The target is the sulfurtransferase TusA from Alphaproteobacteria.

Target sequence: MNCDKYYYRVIDLSGLRCPIPVLRLKKELNTEKSGSIIKVFTTDPATLKDFEIFCNKTGDIIIKSFKESDKFVFIIRKKDKL

Starting nanobody binder, numbered sequentially like the target: EVQLVESGGGLVQTGDSLRLSCAASGSDLRYSAMAWFRQAPGKQRELVARVYPSGSANYADFAKVRFTISRDTAKQTVYLQMSSLRPEDTAVYYCAVYEEDGEYWGQGTQVTVSS

Predicted structure:
């Protein structure tokens, strides 16, 4: 399945270490529209827990996550107004 | 096509336990977040618990102590273990999976807790 069906804004946080990736995620999500999706790359394994904690507090949703090569990948939806 | 089927609901008494199951097809639970929601008559649907692909979970305050979300990714099934049930837990319970094009929902399973 090629990925061109879903357009994502891509944010590459590879090489950054705790706490920088979650601070950058916070900044990027603050400017995203409700319901928009971003794709985020990281390499620090602390992001697996840190991003979940952050999104649980803000209501943004990690809809998918997985490891690709030596990077962690997160597909995150900015909180919808219900 | 993503399809979700809930089961395990029923009529129980205050203090009983129940385990709900949600079988998923057309999605890969190794990579997708899943959740349980509930809706009582006349109320808005509310989150009960969410499980992330990492296996970690987030719970609504009312569920933190009494409910446990879990999954078996080999069976593509998510569970909700409910303990110490109370009449206020009476609701239709829905499972959901998160995908890029939106949430997919099951048809729900009724849980009724009598005093």
């Amino acid at each position: 399945m090629n990925c061109d069906k879903y357009y994502y804004r891509v944010i590459d946080l590879s090489g950054l270490r705790c706490p920088i990736p979650v601070l950058r995620l916070k900044k990027e999500l603050n400017t995203e529209k409700s319901g928009s999706i971003i794709k985020v790359f990281t390499t620090d394994p602390a992001t697996l827990k840190d991003f979940e904690i952050f999104c649980n507090k803000t209501g943004d949703i990690i809809i998918k996550s997985f490891k690709e090569s030596d990077k962690f990948v997160f597909i995150i939806r900015k909180k919808d107004k219900l | 096509e993503v399809q979700l089927v809930e089961s395990g609901g029923g009529l129980v008494q205050t203090g009983d336990s129940l385990r709900l199951s949600c079988a998923a097809s057309g999605s890969d639970l190794r990579y997708s977040a899943m959740a349980w929601f509930r809706q009582a008559p006349g109320k808005q649907r509310e989150l009960v618990a969410r499980v992330y692909p990492s296996g970690s979970a987030n719970y609504a305050d009312f569920a933190k102590v009494r409910f446990t979300i879990s999954r078996d990714t080999a069976k593509q099934t998510v569970y909700l273990q409910m303990s110490s049930l109370r009449p206020e837990d009476t609701a239709v319970y829905y499972c959901a999976v998160y995908e890029e094009d939106g949430e997919y929902w099951g048809q729900g399973t009724q849980v009724t807790v009598s005093s």

Every structure and every verdict on binding here comes from computation, not measurement.

The first step is p.Tyr31Arg, in the binder's CDR1 loop. Tyr31 rests against target Phe66 and makes a backbone-to-backbone hydrogen bond with target Ser65. How should the variant rank against the starting design?

Above it in predicted binding, so the edit is carried forward. Arg31 keeps both interactions, and binder Glu100 gains contact with target Ile37. A backbone bond needs no particular side chain, and arginine's long stem can plausibly replace the ring against Phe66.

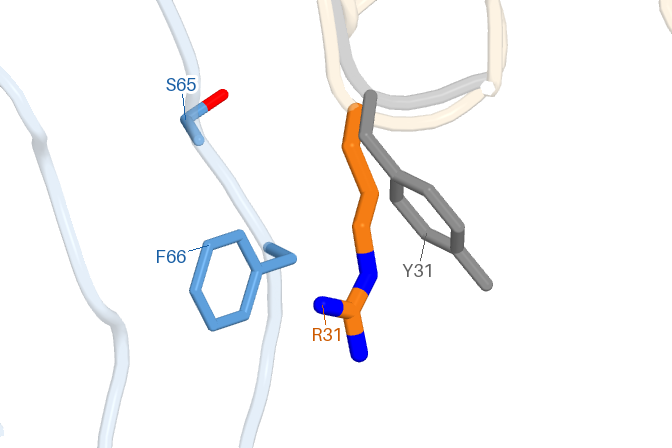
The p.Tyr31Arg site with target Ser65 and Phe66, showing the old side chain in gray, the new in orange and target residues in blue. Each close-up shows one of several predicted models, with close polar atoms joined by dashes; some don't hold up in repeat predictions, and the text doesn't count them.

Binder Arg50, in CDR2, only grazes target Ile61. Should p.Arg50Asn bind worse than the best design so far?

Yes, it is predicted to be far worse, and the variant cannot be placed reliably on the target. So faint a contact does not explain the loss. Arginine may help support the binder's own binding surface.

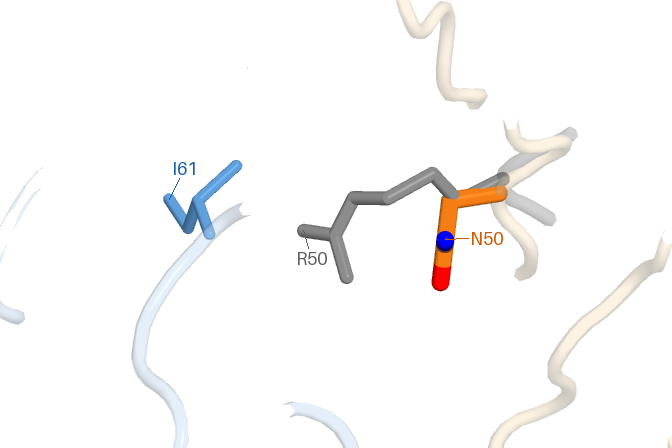
The p.Arg50Asn site beside target Ile61.

In CDR1, binder Ala33 lies against target Ile63, and their backbones share a hydrogen bond. Does p.Ala33Phe make a better binder than the best design so far?

No, the prediction is for a much poorer one, with no dependable binding arrangement. Where two backbones come this close, there is probably no room for a phenyl ring.

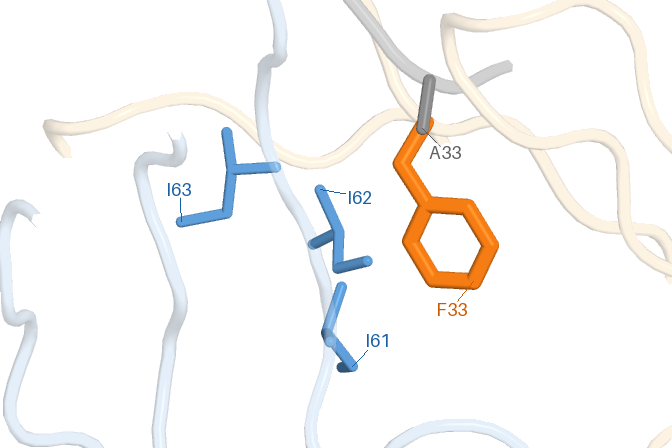
The p.Ala33Phe site with target Ile61, Ile62 and Ile63.

Binder Glu100, in CDR3, touches target Tyr6, Tyr8, Ile37 and Lys64, with a hydrogen bond to Tyr8 and a salt bridge to Lys64. Is it correct to say that p.Glu100Met outperforms the best design so far?

No, it is predicted to underperform badly. Met100 meets target Tyr8, Ile37 and Ile75 but loses the hydrogen bond and salt bridge. Although binder Ser32 gains a hydrogen bond to Lys64, this and the nonpolar contacts apparently cannot replace a well-placed acid.

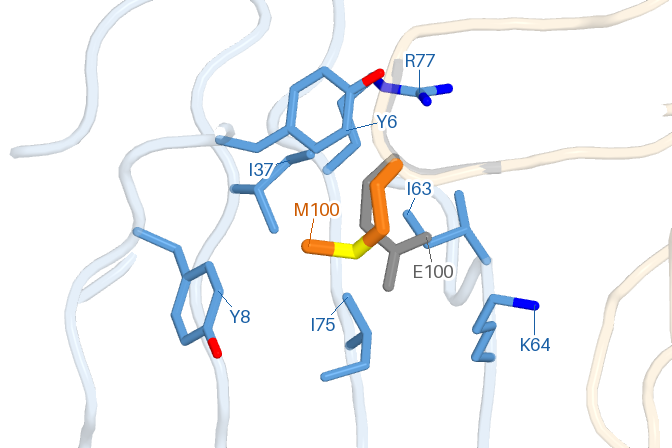
The p.Glu100Met site with target Tyr6, Tyr8, Ile37, Lys64 and Ile75.

The next step, p.Ser32Met, changes a CDR1 residue that lightly brushes target Ile63 and Lys64. Where should it rank against the best design so far?

Far below it in predicted binding. Met32 settles against Lys64, which does not itself account for the drop. A long side chain may crowd the short stretch between the backbone bonds of binder residues 31 and 33.

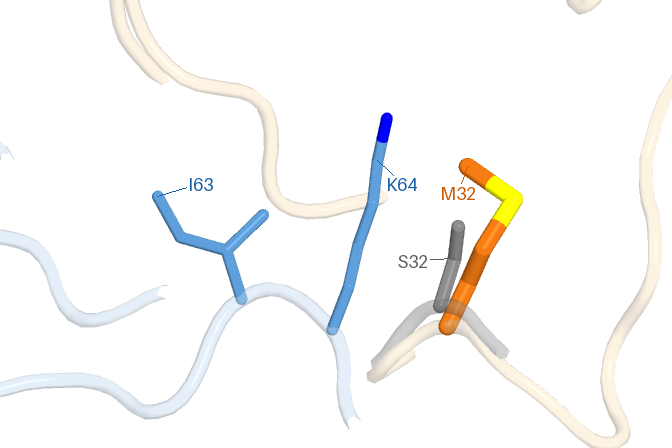
The p.Ser32Met site with target Ile63 and Lys64.

The edit p.Glu100Asp shortens the CDR3 acid that reaches target Tyr6, Tyr8, Ile37 and Lys64. Should it bind worse than the best design so far?

Yes, far worse in the prediction. Asp100 still touches and hydrogen-bonds to Tyr8, but the other contacts go, including the Lys64 salt bridge. Charge alone seems insufficient, and glutamate's extra carbon probably lets it pair and pack at once.

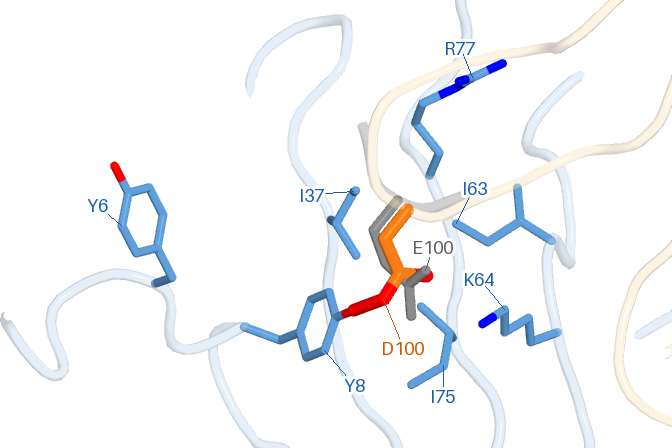
The p.Glu100Asp site with target Tyr6, Tyr8, Ile37 and Lys64.

Binder Gly102, in CDR3, makes only glancing contact with target Arg77. Is the p.Gly102Tyr version a better binder than the best design so far?

No, it is expected to be much poorer, and its position on the target is uncertain. Glycine permits backbone bends that other residues resist, so tyrosine may distort the loop carrying the binder's acidic residues.

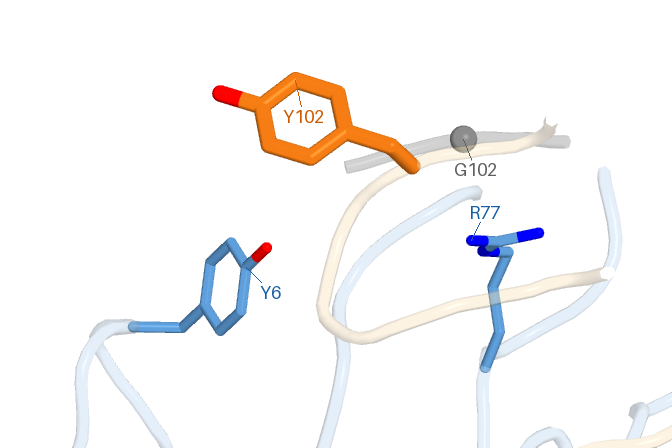
The p.Gly102Tyr variant laid onto the earlier design's pose, with target Tyr6 and Arg77.

In CDR2, binder Ser54 hydrogen-bonds to Glu52 on a target helix. Does p.Ser54Glu outperform the best design so far?

No, predicted binding falls steeply, and no convincing complex emerges. The edit puts an acid where a hydroxyl faced the target's acid, making charge repulsion a likely cause.

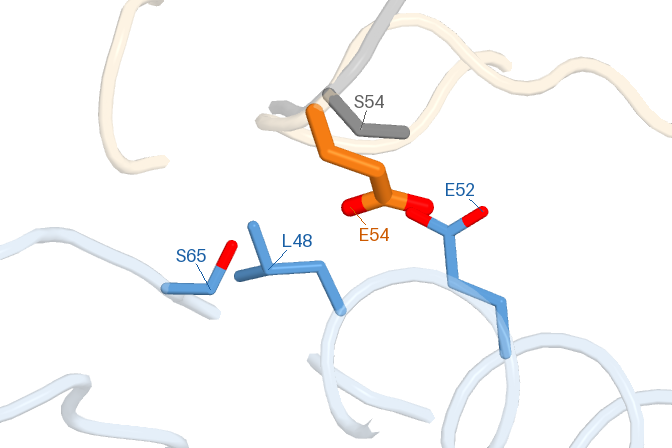
The p.Ser54Glu variant laid onto the earlier design's pose, with target Leu48, Glu52 and Ser65.

This step combines p.Ala33Pro + p.Tyr52Phe. Binder Ala33 touches and backbone-bonds to target Ile63, while binder Tyr52, in CDR2, lies against target Glu52, Asn56 and Ile62 and hydrogen-bonds to Asn56. How should the pair rank against the best design so far?

Far below it, by prediction, with no trustworthy pose. Proline lacks a backbone hydrogen to donate, and phenylalanine lacks tyrosine's hydroxyl. Either could break a hydrogen bond, so the blame cannot be assigned.

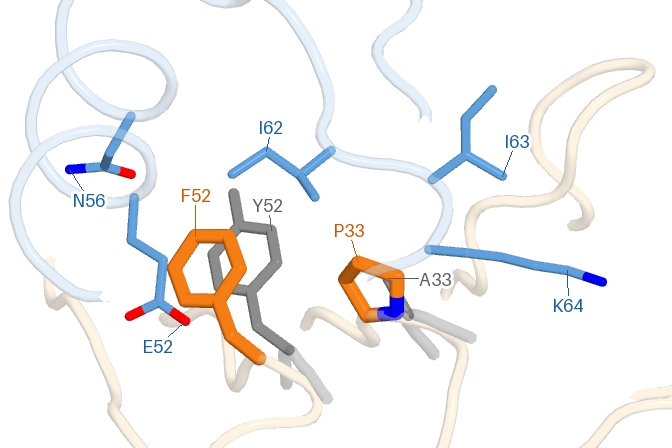
The p.Ala33Pro + p.Tyr52Phe sites with target Glu52, Asn56, Ile62 and Ile63.

Binder Arg31 meets target Ser65 and Phe66, and binder Ser54 hydrogen-bonds to target Glu52. Should p.Arg31Glu + p.Ser54Asn bind worse than the best design so far?

Yes, it is computed to be far worse, and the model finds no secure placement. Reversing the charge at 31 may be unfavorable, or asparagine may present its donor at the wrong angle. This step cannot separate the two.

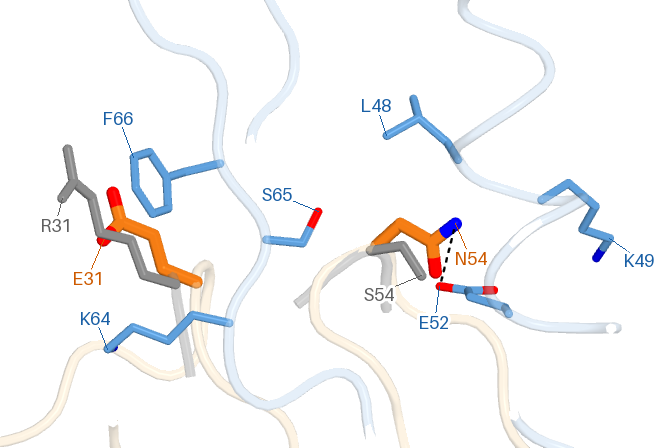
The p.Arg31Glu + p.Ser54Asn sites with target Glu52, Ser65 and Phe66.

With p.Arg50Phe, an aromatic ring replaces the CDR2 arginine that skims target Ile61. Is this a better binder than the best design so far?

No, it is predicted to be far poorer, without a reliable bound structure. Phenylalanine might seem a natural partner for isoleucine, yet it fares as badly as asparagine. Arginine's length or charge may matter in a way the contacts do not reveal.

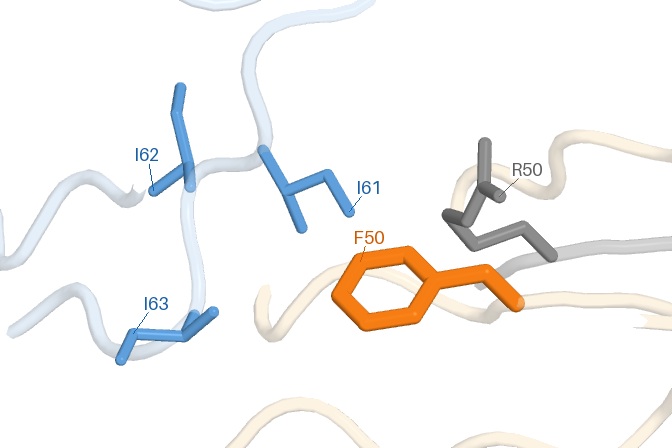
The p.Arg50Phe site with target Ile61, Ile62 and Ile63.

Next comes p.Ser54Thr + p.Glu100Gly. Binder Ser54 bonds to target Glu52, and binder Glu100 engages target Tyr6, Tyr8, Ile37 and Lys64. Is it fair to say that the pair outperforms the best design so far?

No, predicted binding is far weaker and the pose is unresolved. Threonine retains a hydroxyl, whereas glycine removes the whole side chain at 100. The earlier results there make glycine the likelier cause, though it is not tested alone.

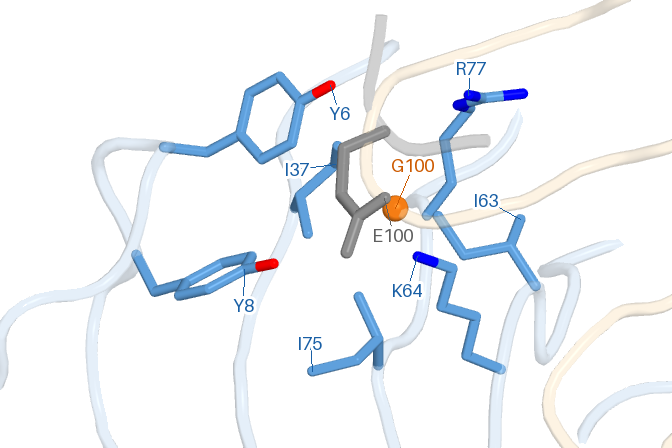
The p.Glu100Gly site, with the variant laid onto the earlier design's pose, near target Tyr6, Tyr8, Ile37 and Lys64.

Binder Asp101, in CDR3, sits against Tyr6 in a target loop. How should p.Asp101Phe rank against the best design so far?

Far below it in the prediction. Phe101 still touches Tyr6, but neighboring binder Glu100 no longer does. The ring may disturb how CDR3 sits, or the lost negative charge may matter near the target's basic residues.

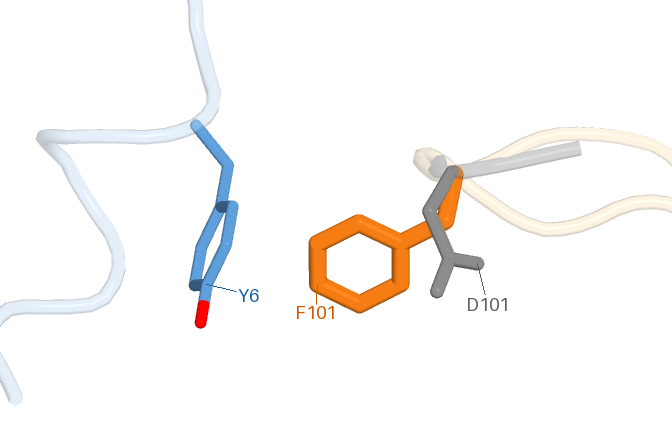
The p.Asp101Phe site beside target Tyr6.

In CDR2, binder Pro53 rests against target Lys64 and Ser65, while Ser54 hydrogen-bonds to target Glu52. Should p.Pro53Ala + p.Ser54Thr bind worse than the best design so far?

No, it is predicted to bind better, and both edits are carried forward. Ala53 touches only Ser65, Thr54 keeps the bond to Glu52, and binder Ser32 now lies against Lys64. The loop may settle more comfortably, but neither edit can take the credit alone. Threonine's acceptability here adds to the suspicion against glycine in the earlier pair.

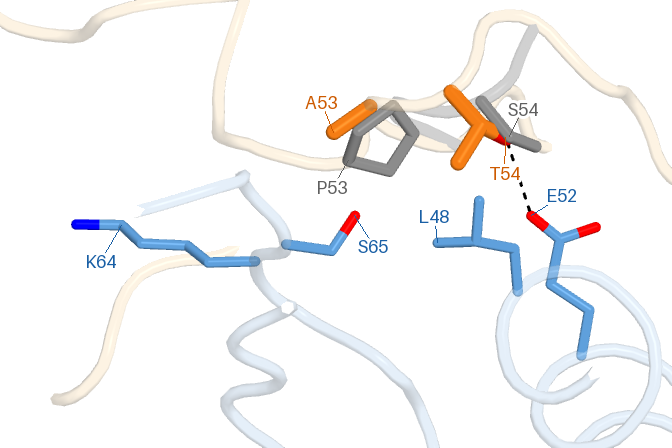
The p.Pro53Ala + p.Ser54Thr sites with target Leu48, Glu52, Lys64 and Ser65.

Binder Asn58, in CDR2, touches Asn56 on the target helix without hydrogen-bonding to it. Does p.Asn58Leu give a better binder than the best design so far?

Yes, it is the better binder by prediction, and the edit is kept. Leu58 meets the same target residue. With no bond across the interface to lose, a similarly sized nonpolar side chain may fit as well while costing less to shield from water.

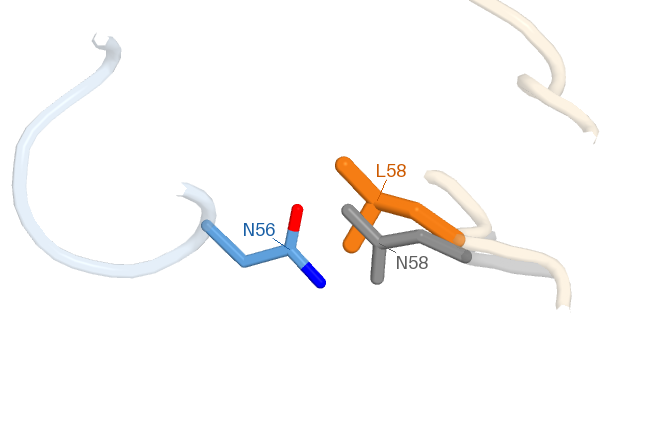
The p.Asn58Leu site beside target Asn56.

Binder Arg50 now rests more fully against target Ile61. Does p.Arg50Leu outperform the best design so far?

No, it is predicted to underperform by a wide margin. The binder adopts a different pose, with Leu50 scarcely reaching Ile61. Since polar, aromatic and aliphatic replacements all fare badly, arginine probably helps set the binder's orientation.

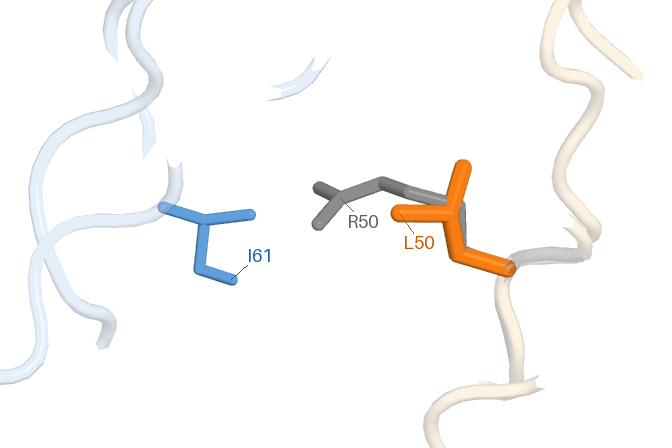
The p.Arg50Leu site in the superposed designs, beside target Ile61.

The edit p.Thr54Trp replaces the CDR2 threonine that hydrogen-bonds to target Glu52. Where should it rank against the best design so far?

Below it in predicted binding. Trp54 spreads across target Leu48, Ser65, Phe66, Phe72 and Phe74, and binder Glu100 regains contact with target Tyr8, but the bond to Glu52 disappears. Broader packing apparently does not repay the loss of a small, well-aimed hydroxyl.

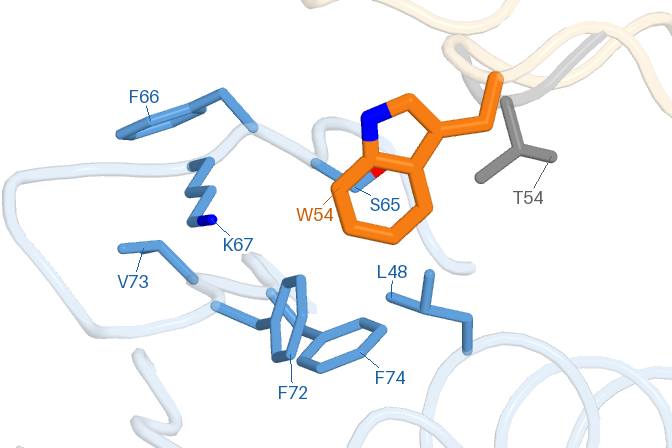
The p.Thr54Trp site with target Leu48, Ser65, Phe66, Phe72 and Phe74.

In the present background, binder Glu100 touches target Tyr6, Ile37 and Lys64 and forms a salt bridge with Lys64. Should p.Glu100Asp, applied here, bind worse than the best design so far?

Yes, it is predicted to be worse, though by less than before. Asp100 keeps the salt bridge this time and hydrogen-bonds to target Tyr8, but loses the packing against Tyr6, Ile37 and Lys64. The retained bridge may soften the loss, while the remaining deficit suggests that glutamate's length matters too.

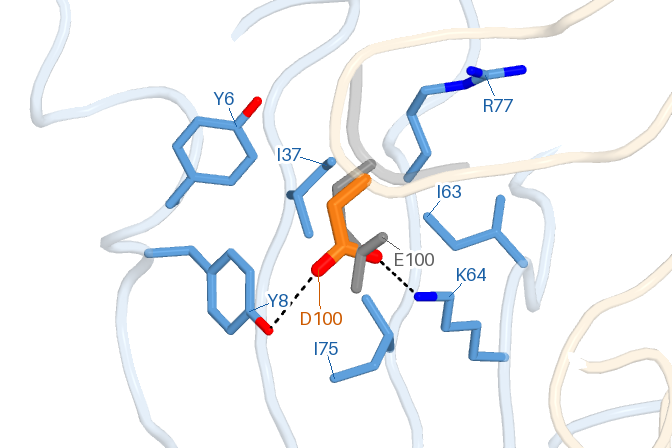
The p.Glu100Asp site with target Tyr6, Tyr8, Ile37 and Lys64.

With p.Asp101Tyr, a phenol ring replaces the CDR3 acid that lies against target Tyr6. Is this a better binder than the best design so far?

No, the prediction makes it a poorer one. Tyr101 maintains the Tyr6 contact, but binder Glu100 loses touch with target Ile37. Both aromatic replacements at 101 cost Glu100 a contact, which suggests that aspartate helps keep its neighbor in place.

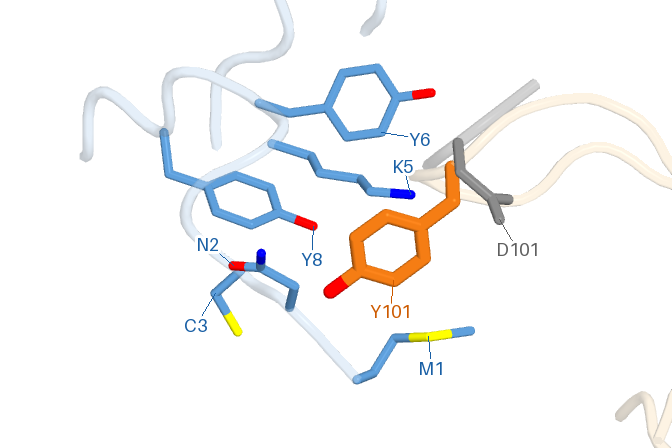
The p.Asp101Tyr site with target Lys5, Tyr6 and Tyr8.

The best design overall carries p.Tyr31Arg + p.Pro53Ala + p.Ser54Thr + p.Asn58Leu. It is predicted to bind far better than the starting design, with a confidently modelled interface.

Its sequence is: EVQLVESGGGLVQTGDSLRLSCAASGSDLRRSAMAWFRQAPGKQRELVARVYATGSALYADFAKVRFTISRDTAKQTVYLQMSSLRPEDTAVYYCAVYEEDGEYWGQGTQVTVSS

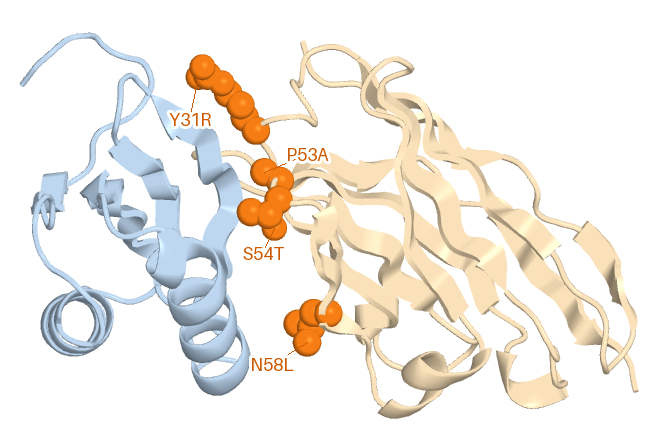
The whole final complex, with the target in pale blue, the binder in pale orange and side chains that differ from the start as orange spheres.

Against this target, the predictions favor a binder whose CDR1 makes backbone hydrogen bonds to the target strand at Ile63 and Ser65. That goes with small residues at binder 32 and 33 and with arginine at 31, resting on target Phe66. Binder Arg50 and Tyr98 cover target Ile61, with Tyr98 also reaching Ile63.

Toward the target helix, the favored CDR2 offers small hydroxyl side chains at 54 and 56 for target Glu52, with alanine at 53 accompanying Thr54. Binder Tyr52 hydrogen-bonds to target Asn56, and nonpolar Leu58 rests against that same residue.

Toward the target's basic residues, the predictions favor an acidic CDR3. Binder Glu99 and Glu100 pair with target Lys64, and binder Glu103 pairs with target Arg77. Position 100 does best with glutamate's charge and full length, followed by Asp101 and Gly102. Binder positions 56, 98, 99 and 103 are never edited, so their roles rest on modelled contacts alone.

The predictions argue against replacing Arg50, shortening or neutralizing Glu100, placing an acid opposite target Glu52, and adding bulk at binder 32, 33, 54, 101 or 102, even where a larger side chain would touch more of the target.